# Mutating an antibody against a PilT domain protein

The target is a PilT protein domain protein from Virgisporangium ochraceum, and the binder is an antibody Fv.

Target sequence: MSVLVLDTSAIVAFTQGSVDVGEPIAEVRDSGGTILVPVVCVVEAARTVDAAMLHLLTEHPACELVPLTGNEWPMAATTTLMLGRLDLATSLMAAASRGGFVLTGEPLAYGALGEDVVISLGA

Starting antibody: VH: EVQLVESGAEVKKPGSSVKVSCMASGGTFDSFKISWVRQAPGQGLEWMGGIFILFDKPNYAQKFQGRVTITADASTSTVYMELSSLRSEDTAVYYCARVVTESDDDDGPKRSQVWGQGTTVTVSS VL: QSALTQPASLSGSPGQSITISCSGSSSDSRFFSSVSWYQQHPGKAPKLIIYDASNRASGVSDRLSGSKSGTTASLTISGLQAEDEADYYCSSLAGLGLRVFGGGTKLTVL

The two are predicted to dock like this:
Amino acid sequence: MSVLVLDTSAIVAFTQGSVDVGEPIAEVRDSGGTILVPVVCVVEAARTVDAAMLHLLTEHPACELVPLTGNEWPMAATTTLMLGRLDLATSLMAAASRGGFVLTGEPLAYGALGEDVVISLGA
Amino acid sequence: EVQLVESGAEVKKPGSSVKVSCMASGGTFDSFKISWVRQAPGQGLEWMGGIFILFDKPNYAQKFQGRVTITADASTSTVYMELSSLRSEDTAVYYCARVVTESDDDDGPKRSQVWGQGTTVTVSS
Amino acid sequence: QSALTQPASLSGSPGQSITISCSGSSSDSRFFSSVSWYQQHPGKAPKLIIYDASNRASGVSDRLSGSKSGTTASLTISGLQAEDEADYYCSSLAGLGLRVFGGGTKLTVL
Repeated sequence: MSVLVLDTSAIVAFTQGSVDVGEPIAEVRDSGGTILVPVVCVVEAARTVDAAMLHLLTEHPACELVPLTGNEWPMAATTTLMLGRLDLATSLMAAASRGGFVLTGEPLAYGALGEDVVISLGA
Repeated sequence: EVQLVESGAEVKKPGSSVKVSCMASGGTFDSFKISWVRQAPGQGLEWMGGIFILFDKPNYAQKFQGRVTITADASTSTVYMELSSLRSEDTAVYYCARVVTESDDDDGPKRSQVWGQGTTVTVSS
Repeated sequence: QSALTQPASLSGSPGQSITISCSGSSSDSRFFSSVSWYQQHPGKAPKLIIYDASNRASGVSDRLSGSKSGTTASLTISGLQAEDEADYYCSSLAGLGLRVFGGGTKLTVL
């Protein structure tokens, strides 16, 4: 069963109608898998995307919102130090925790930590 | 400069276990994801599993589930792969490897890999 | 459970181009952006040459290029040279965090 995490760039691409996000989402759903949407990534996407468009994703029945919980702050802090961005850190943490992959439009931002975890949009 | 140095060759009897070490030097140990790949004589590459060191999260190929354990020790910058219930078909060279991100021009970061030298494990009665 | 299929051997003459194929099943298509290619000379550890289907690893000649279409990835080596004689492996992520290798292709430069 597949687990696919949408990071900030994937969320933005989805709200813009990208087939590079839509097709992987459909494949995961059709295989009985789960789409994870980190809350921090939604918050970052909201800086540039209308909330109404974000609700289409976050309220989708195939999508599971993933919060950053209080117990996770040490790992989130460490991972953010390595990646430079909290939203990417929460994406990577969600994938690692659930045995899944991160769909992203900026795969190089994950550096070496993205190896075997990150799938590039449009590739 | 990142380097991976593996432990020496081992000769083992069927039914026993082997624990291969992979010591990392250079770079930040916690940023490493270490993979283990083996190659039987005259055969292709076979992925065994890996560890996401930062999160202490190993994963294993289904074929090895239950027989392989991958762990990391940050105090010695070493990753271990232990394979139990050894069989003659486990005779192989065992490699550890990691991805390195390098920036070498305006094309942005580029990826490379660092491989250990390989550890020959021979399983014979 | 997914296998990557490569031809067992290929040959080419110096100066020519050769293309090595790597085919996965339809269940692997969502991960084929993660295809990597490795070169291995006898007695040596493998060397990463292509990652994410088409990106050359650091220090790899521009004579080597990768591409993919659907569940098929290709490694093309142009201007074949003697040092290109090696074994070549593709590798991909395949569901549930699994990585798999193809069976390998022995390239002979005649």

The target site spans helices bearing P24, E27, M75, M82, A96 and L113, strands bearing F101 and I119, and loop residues including E115 and D116. Numbering runs sequentially along each chain, without an antibody numbering scheme. All structures and binding effects here were computed, not measured.

## Round 1

The starting antibody, which had no reliable modelled pose, received heavy-chain L to V at position 54 and K to Y at position 57, both in CDR-H2. Modelled with the target, the variant seemed a weaker binder and was dropped. Its placement stayed uncertain, so contacts offered no explanation.

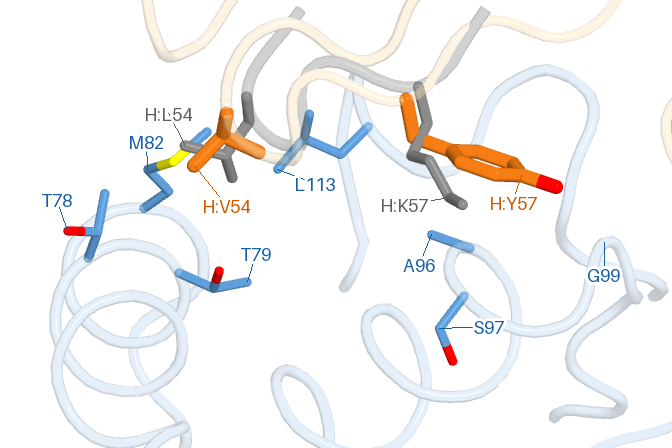
Heavy-chain L to V at position 54 and K to Y at position 57 near target T79, M82 and A96, with old side chains gray, new ones orange and target residues blue. In every panel, a dashed line is a polar contact in that particular model; some don't hold up in repeat predictions, and the text doesn't count them.

## Round 2

Heavy-chain K to Q at position 57 came with light-chain S to D at position 33 and G to A at position 97. The result was predicted to bind more loosely than the running best, still the starting antibody. Again, no trustworthy pose emerged.

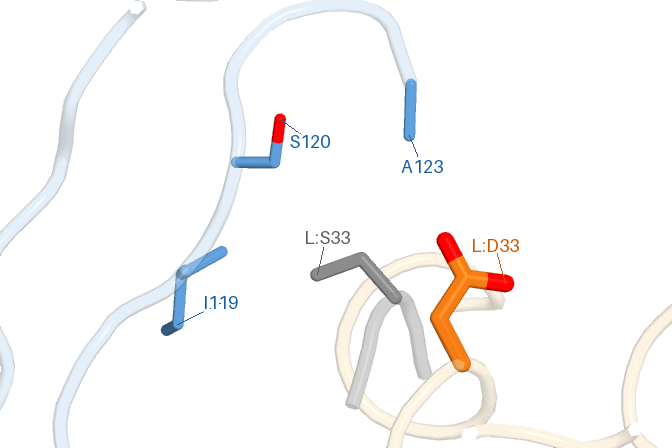
Light-chain S to D at position 33 near target I119, S120 and A123.

## Round 3

Heavy-chain V to F at position 99, in CDR-H3, joined light-chain R to N at position 30, in CDR-L1. Binding was expected to be weaker than the running best's. The complex remained too uncertain to interpret.

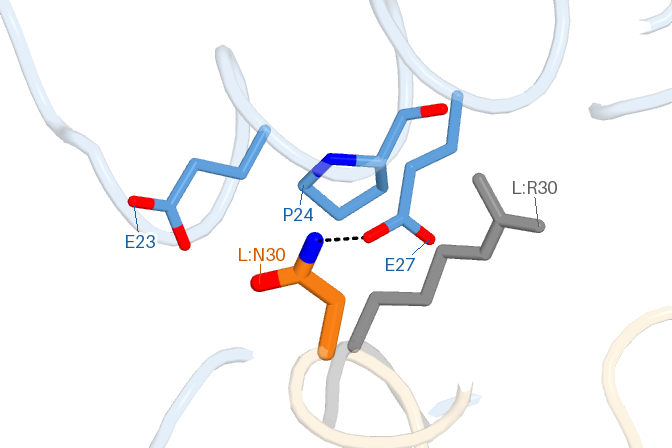
Light-chain R to N at position 30 near target P24 and E27, with the old binder overlaid on the new pose.

## Round 4

The same positions changed differently: heavy-chain V to P at position 99 and light-chain R to I at position 30. The variant brought a large predicted affinity gain and became the running best.

A credible pose appeared. Heavy-chain P99 rested against target A112 and E115, while light-chain I30 met target P24 and I119 and hydrogen-bonded through its backbone to E27. Isoleucine plausibly suited that nonpolar patch, though neither mutation was tested alone.

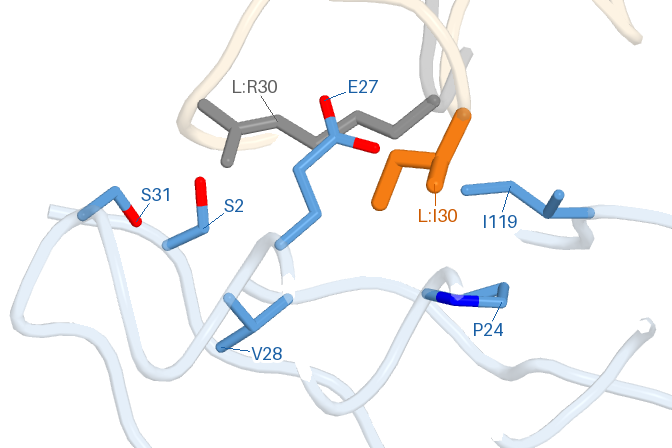
Light-chain R to I at position 30 near target P24, E27 and I119.

## Round 5

Heavy-chain F to L at position 32 accompanied light-chain L to F at position 96. The old residues grazed the target, the former at A112 and L113, the latter at M1, G99 and F101. The pair was computed to be affinity-neutral and was not kept. Heavy-chain L32 made no lasting contact, whereas light-chain F96 settled against target A95, A96, G99, G100 and V117.

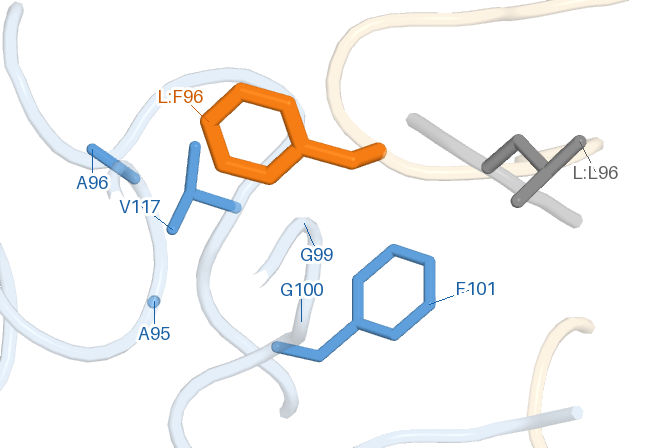
Light-chain L to F at position 96 near target A95, A96 and V117, with the old binder overlaid on the new pose.

## Round 6

Light-chain L to F at position 96, in CDR-L3, was tried alone. It boosted predicted binding and was carried forward. The ring covered the same alanine- and glycine-rich patch, whose small residues probably let it lie close. Heavy-chain K33 also gained a salt bridge to target D116. By comparison, heavy-chain L32 had apparently cancelled the benefit in round 5.

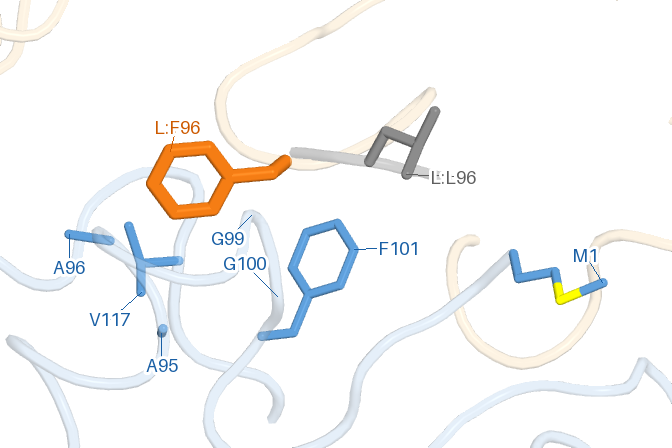
Light-chain L to F at position 96 near target A95, A96, G99 and G100.

## Round 7

Heavy-chain F to V at position 32 came with light-chain G to S at position 97 and R to I at position 99. Both light-chain residues had held target D116, glycine by a backbone hydrogen bond and arginine by a salt bridge. In the model, the variant seemed a far weaker binder. Both bonds vanished, although isoleucine still touched D116. Depriving that acid of partners was a likely cost.

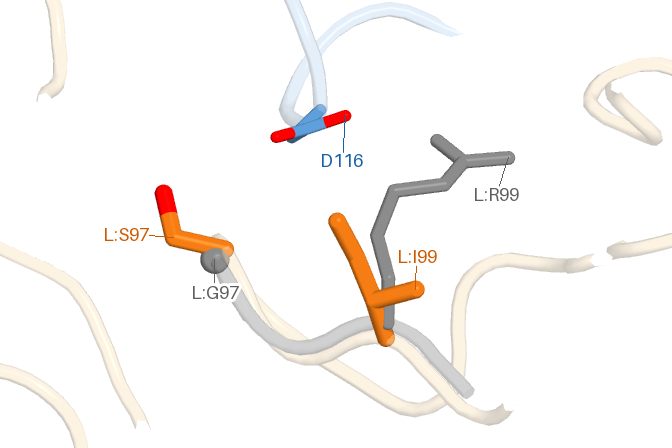
Light-chain G to S at position 97 and R to I at position 99 near target D116.

## Round 8

Heavy-chain Q to R at position 113 replaced a residue hydrogen-bonded to target E115. The variant was predicted to bind about as tightly as the running best and was set aside. Arginine formed a salt bridge to E115, perhaps merely trading one polar interaction for another.

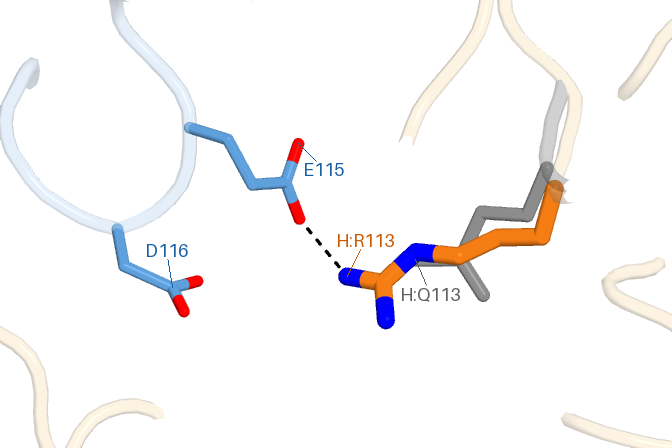
Heavy-chain Q to R at position 113 near target E115 and D116.

## Round 9

Heavy-chain F to Q at position 55 joined light-chain L to Y at position 93. Phenylalanine had covered target M75, L92, M93 and A96, and leucine had met target F101, D116 and I119. Expected binding was far weaker than the running best's. Glutamine retained only target M75, while tyrosine added a hydrogen bond to target V118's backbone. Uncovering the hydrophobic helical patch probably outweighed that addition.

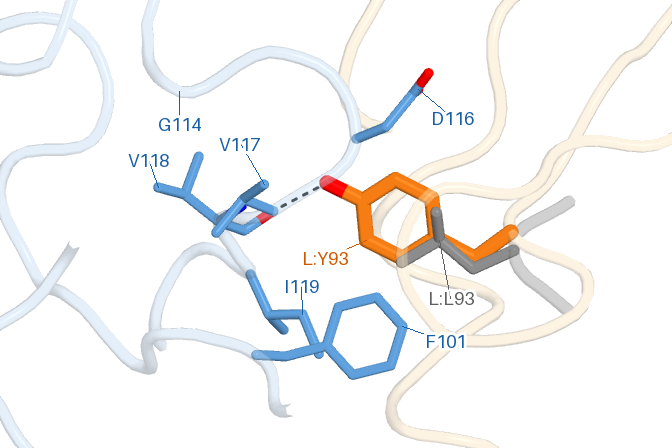
Light-chain L to Y at position 93 near target F101, D116 and V118.

## Round 10

Heavy-chain F to I at position 32 and R to Q at position 111 replaced lightly engaged residues, the arginine having skimmed target P107, L108, E115 and V118. The prediction classed the pair as affinity-reducing. Isoleucine grazed target A112 and glutamine leaned on target L108, small shifts that did not explain the decline.

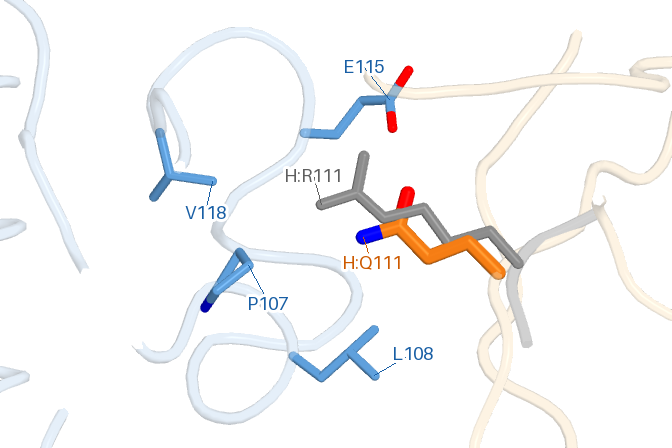
Heavy-chain R to Q at position 111 near target L108 and E115.

## Round 11

Light-chain S to L at position 29 and L to G at position 93 altered, respectively, a hydrogen-bond partner of target E27 and a neighbour of target F101, D116 and I119. Together they reduced predicted binding. The new leucine touched E27 without hydrogen bonding, light-chain I30 lost its hold there too, and glycine made no stable contact. Any of these losses could have mattered.

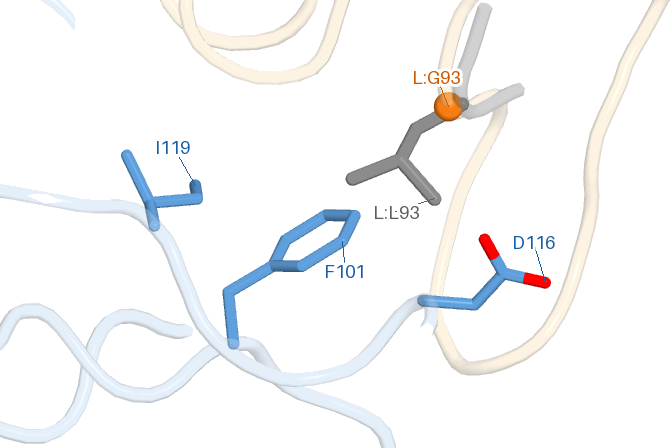
Light-chain L to G at position 93 near target F101, D116 and I119.

## Round 12

Light-chain S to Y at position 27 and R to F at position 99 replaced a serine brushing target E27 and the arginine paired with target D116. The modelled variant seemed a much weaker binder. It could no longer be placed reliably. As in round 7, removing the salt bridge was a plausible but unisolated cause.

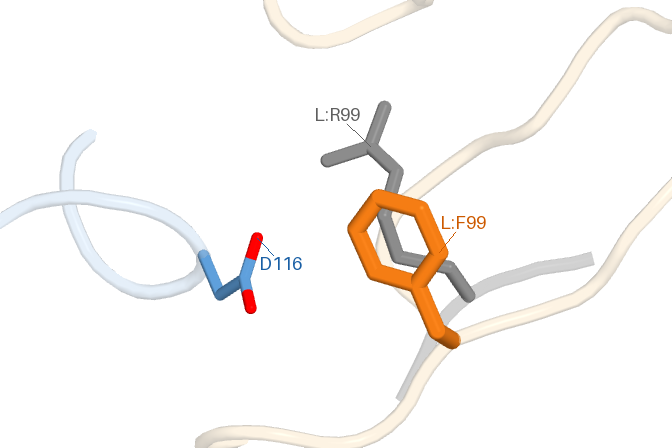
Light-chain R to F at position 99 near target D116.

## Round 13

Heavy-chain D to M at position 30 and R to L at position 111 came with light-chain G to I at position 97. The aspartate had rested on target M82. The result was predicted to bind more loosely than the running best. All the new residues made only glancing contacts, and weakened polar pairing with target D116 may have contributed.

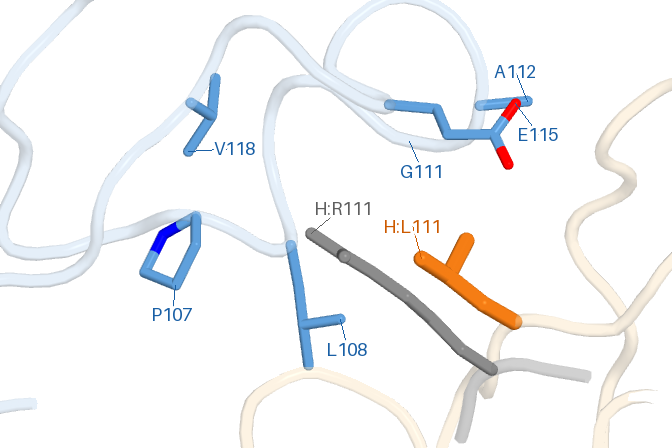
Heavy-chain R to L at position 111 near target G111, A112 and E115.

## Round 14

Heavy-chain L to Y at position 54 accompanied light-chain G to R at position 97. The leucine had contacted target M75, T79, M82 and L113. Binding was expected to fall below the running best's. Tyrosine hydrogen-bonded to target T79 but left L113, and arginine reached target G99, G100 and F101. The new contacts perhaps failed to repay lost bonds to target D116 and E27.

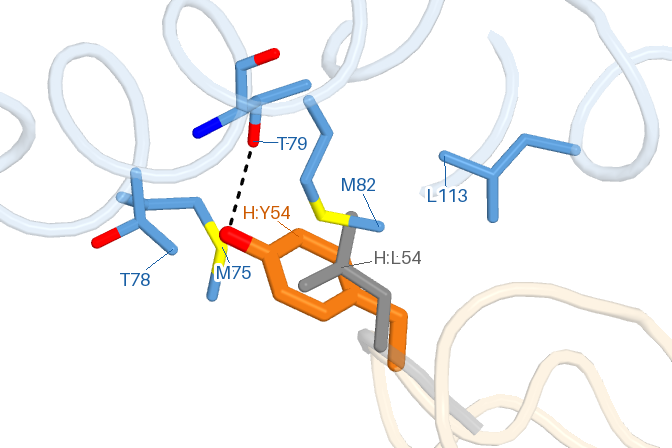
Heavy-chain L to Y at position 54 near target M75, T79 and M82.

## Round 15

Heavy-chain D to N at position 106 changed a CDR-H3 residue with no persistent target contact. Predicted affinity stayed roughly level, and the mutation was not kept. Asparagine was equally unengaged, which probably made the charge unimportant.

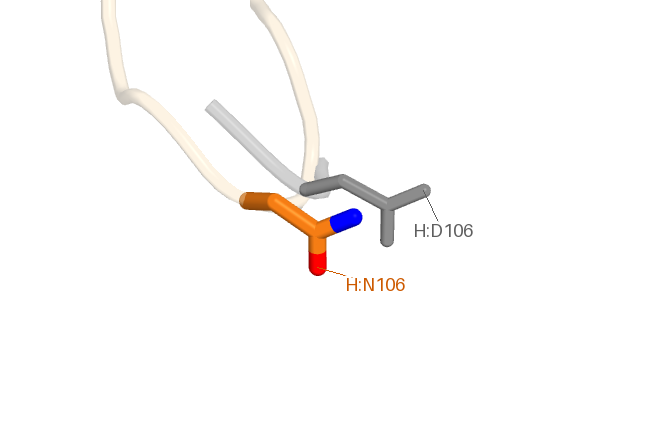
Heavy-chain D to N at position 106, with no target residue close enough to draw.

## Round 16

Heavy-chain P to V at position 99 restored the original residue beside target A112 and E115, while light-chain G to L at position 97 replaced a backbone partner of target D116. The variant gained predicted affinity and became the running best.

Valine touched target E115 and leucine had no consistent contact. Heavy-chain K33 exchanged its D116 salt bridge for hydrogen bonds to the backbone of target A112 and L113, possibly a better arrangement. Neither that bridge nor the proline appeared essential.

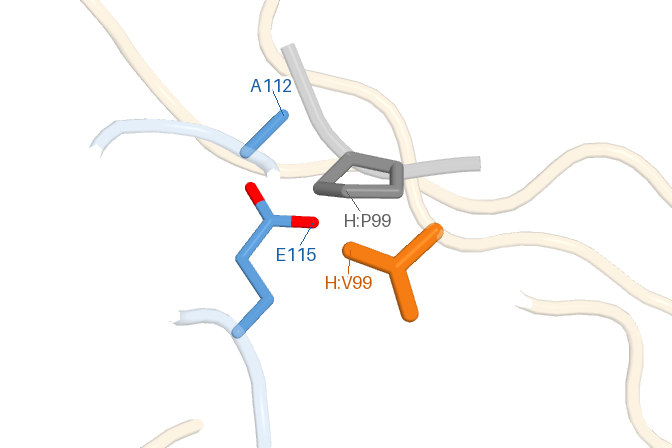
Heavy-chain P to V at position 99 near target A112 and E115.

## Round 17

Heavy-chain S to A at position 31 joined light-chain F to L at position 31 and S to N at position 33. On the target, the old residues had respectively grazed M82 and L113, contacted F101 and I119, and touched A123. The combination was computed to be affinity-enhancing and was kept.

Alanine settled on target M82, leucine met target M1 and F101, and asparagine added a hydrogen bond to target S120's backbone. Closer fit and the added bond may both have helped.

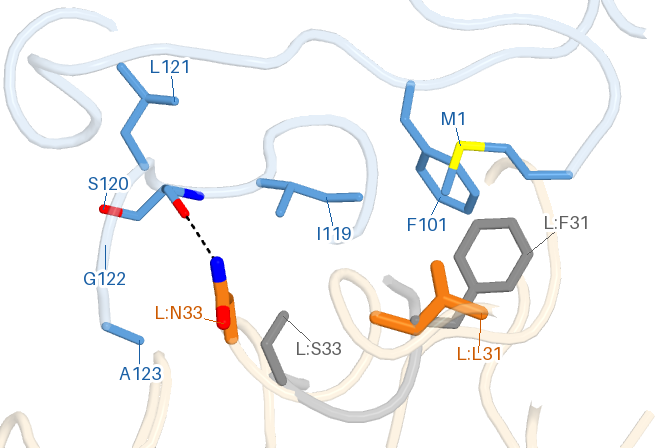
Light-chain F to L at position 31 and S to N at position 33 near target M1, F101, S120 and A123.

## What this target wants

The round 17 design was the best overall, predicted to bind far better than the start. It carried heavy-chain A31 and light-chain I30, L31, N33, F96 and L97.

Final antibody: VH: EVQLVESGAEVKKPGSSVKVSCMASGGTFDAFKISWVRQAPGQGLEWMGGIFILFDKPNYAQKFQGRVTITADASTSTVYMELSSLRSEDTAVYYCARVVTESDDDDGPKRSQVWGQGTTVTVSS VL: QSALTQPASLSGSPGQSITISCSGSSSDSILFNSVSWYQQHPGKAPKLIIYDASNRASGVSDRLSGSKSGTTASLTISGLQAEDEADYYCSSLAGFLLRVFGGGTKLTVL

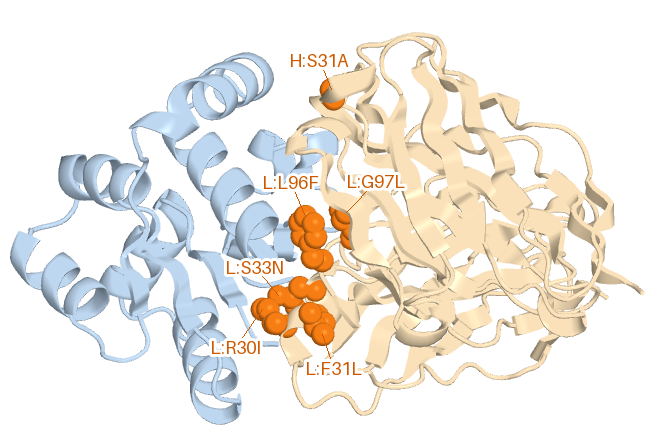
The final complex, with the target pale blue, the binder pale orange and side chains that differ from the start as orange spheres.

The predictions favored broad hydrophobic coverage. Heavy-chain F52, L54 and F55 covered the target surface around M75, M82, L92 and L113. Aliphatic light-chain I30, L31 and L93 covered target P24, F101 and I119. An aromatic ring at light-chain position 96, against target A95, A96 and G99, was the only gain isolated to one mutation.

They also favored polar partners for the target's acidic loop and nearby backbone. In the final model, light-chain R99 formed salt bridges with target E115 and D116, heavy-chain R111 paired with E115, and heavy-chain K33 bonded to the backbone of target A112 and L113. Light-chain L97 recovered the backbone bond to D116, so that position did not require glycine.

The predictions disfavored variants that removed the charge of light-chain R99, made heavy-chain F55 polar, stripped light-chain L93 of its side chain or shrank heavy-chain F32, although most of that evidence came from combined mutations. New hydrogen bonds did not ensure better predicted binding when established contacts were lost.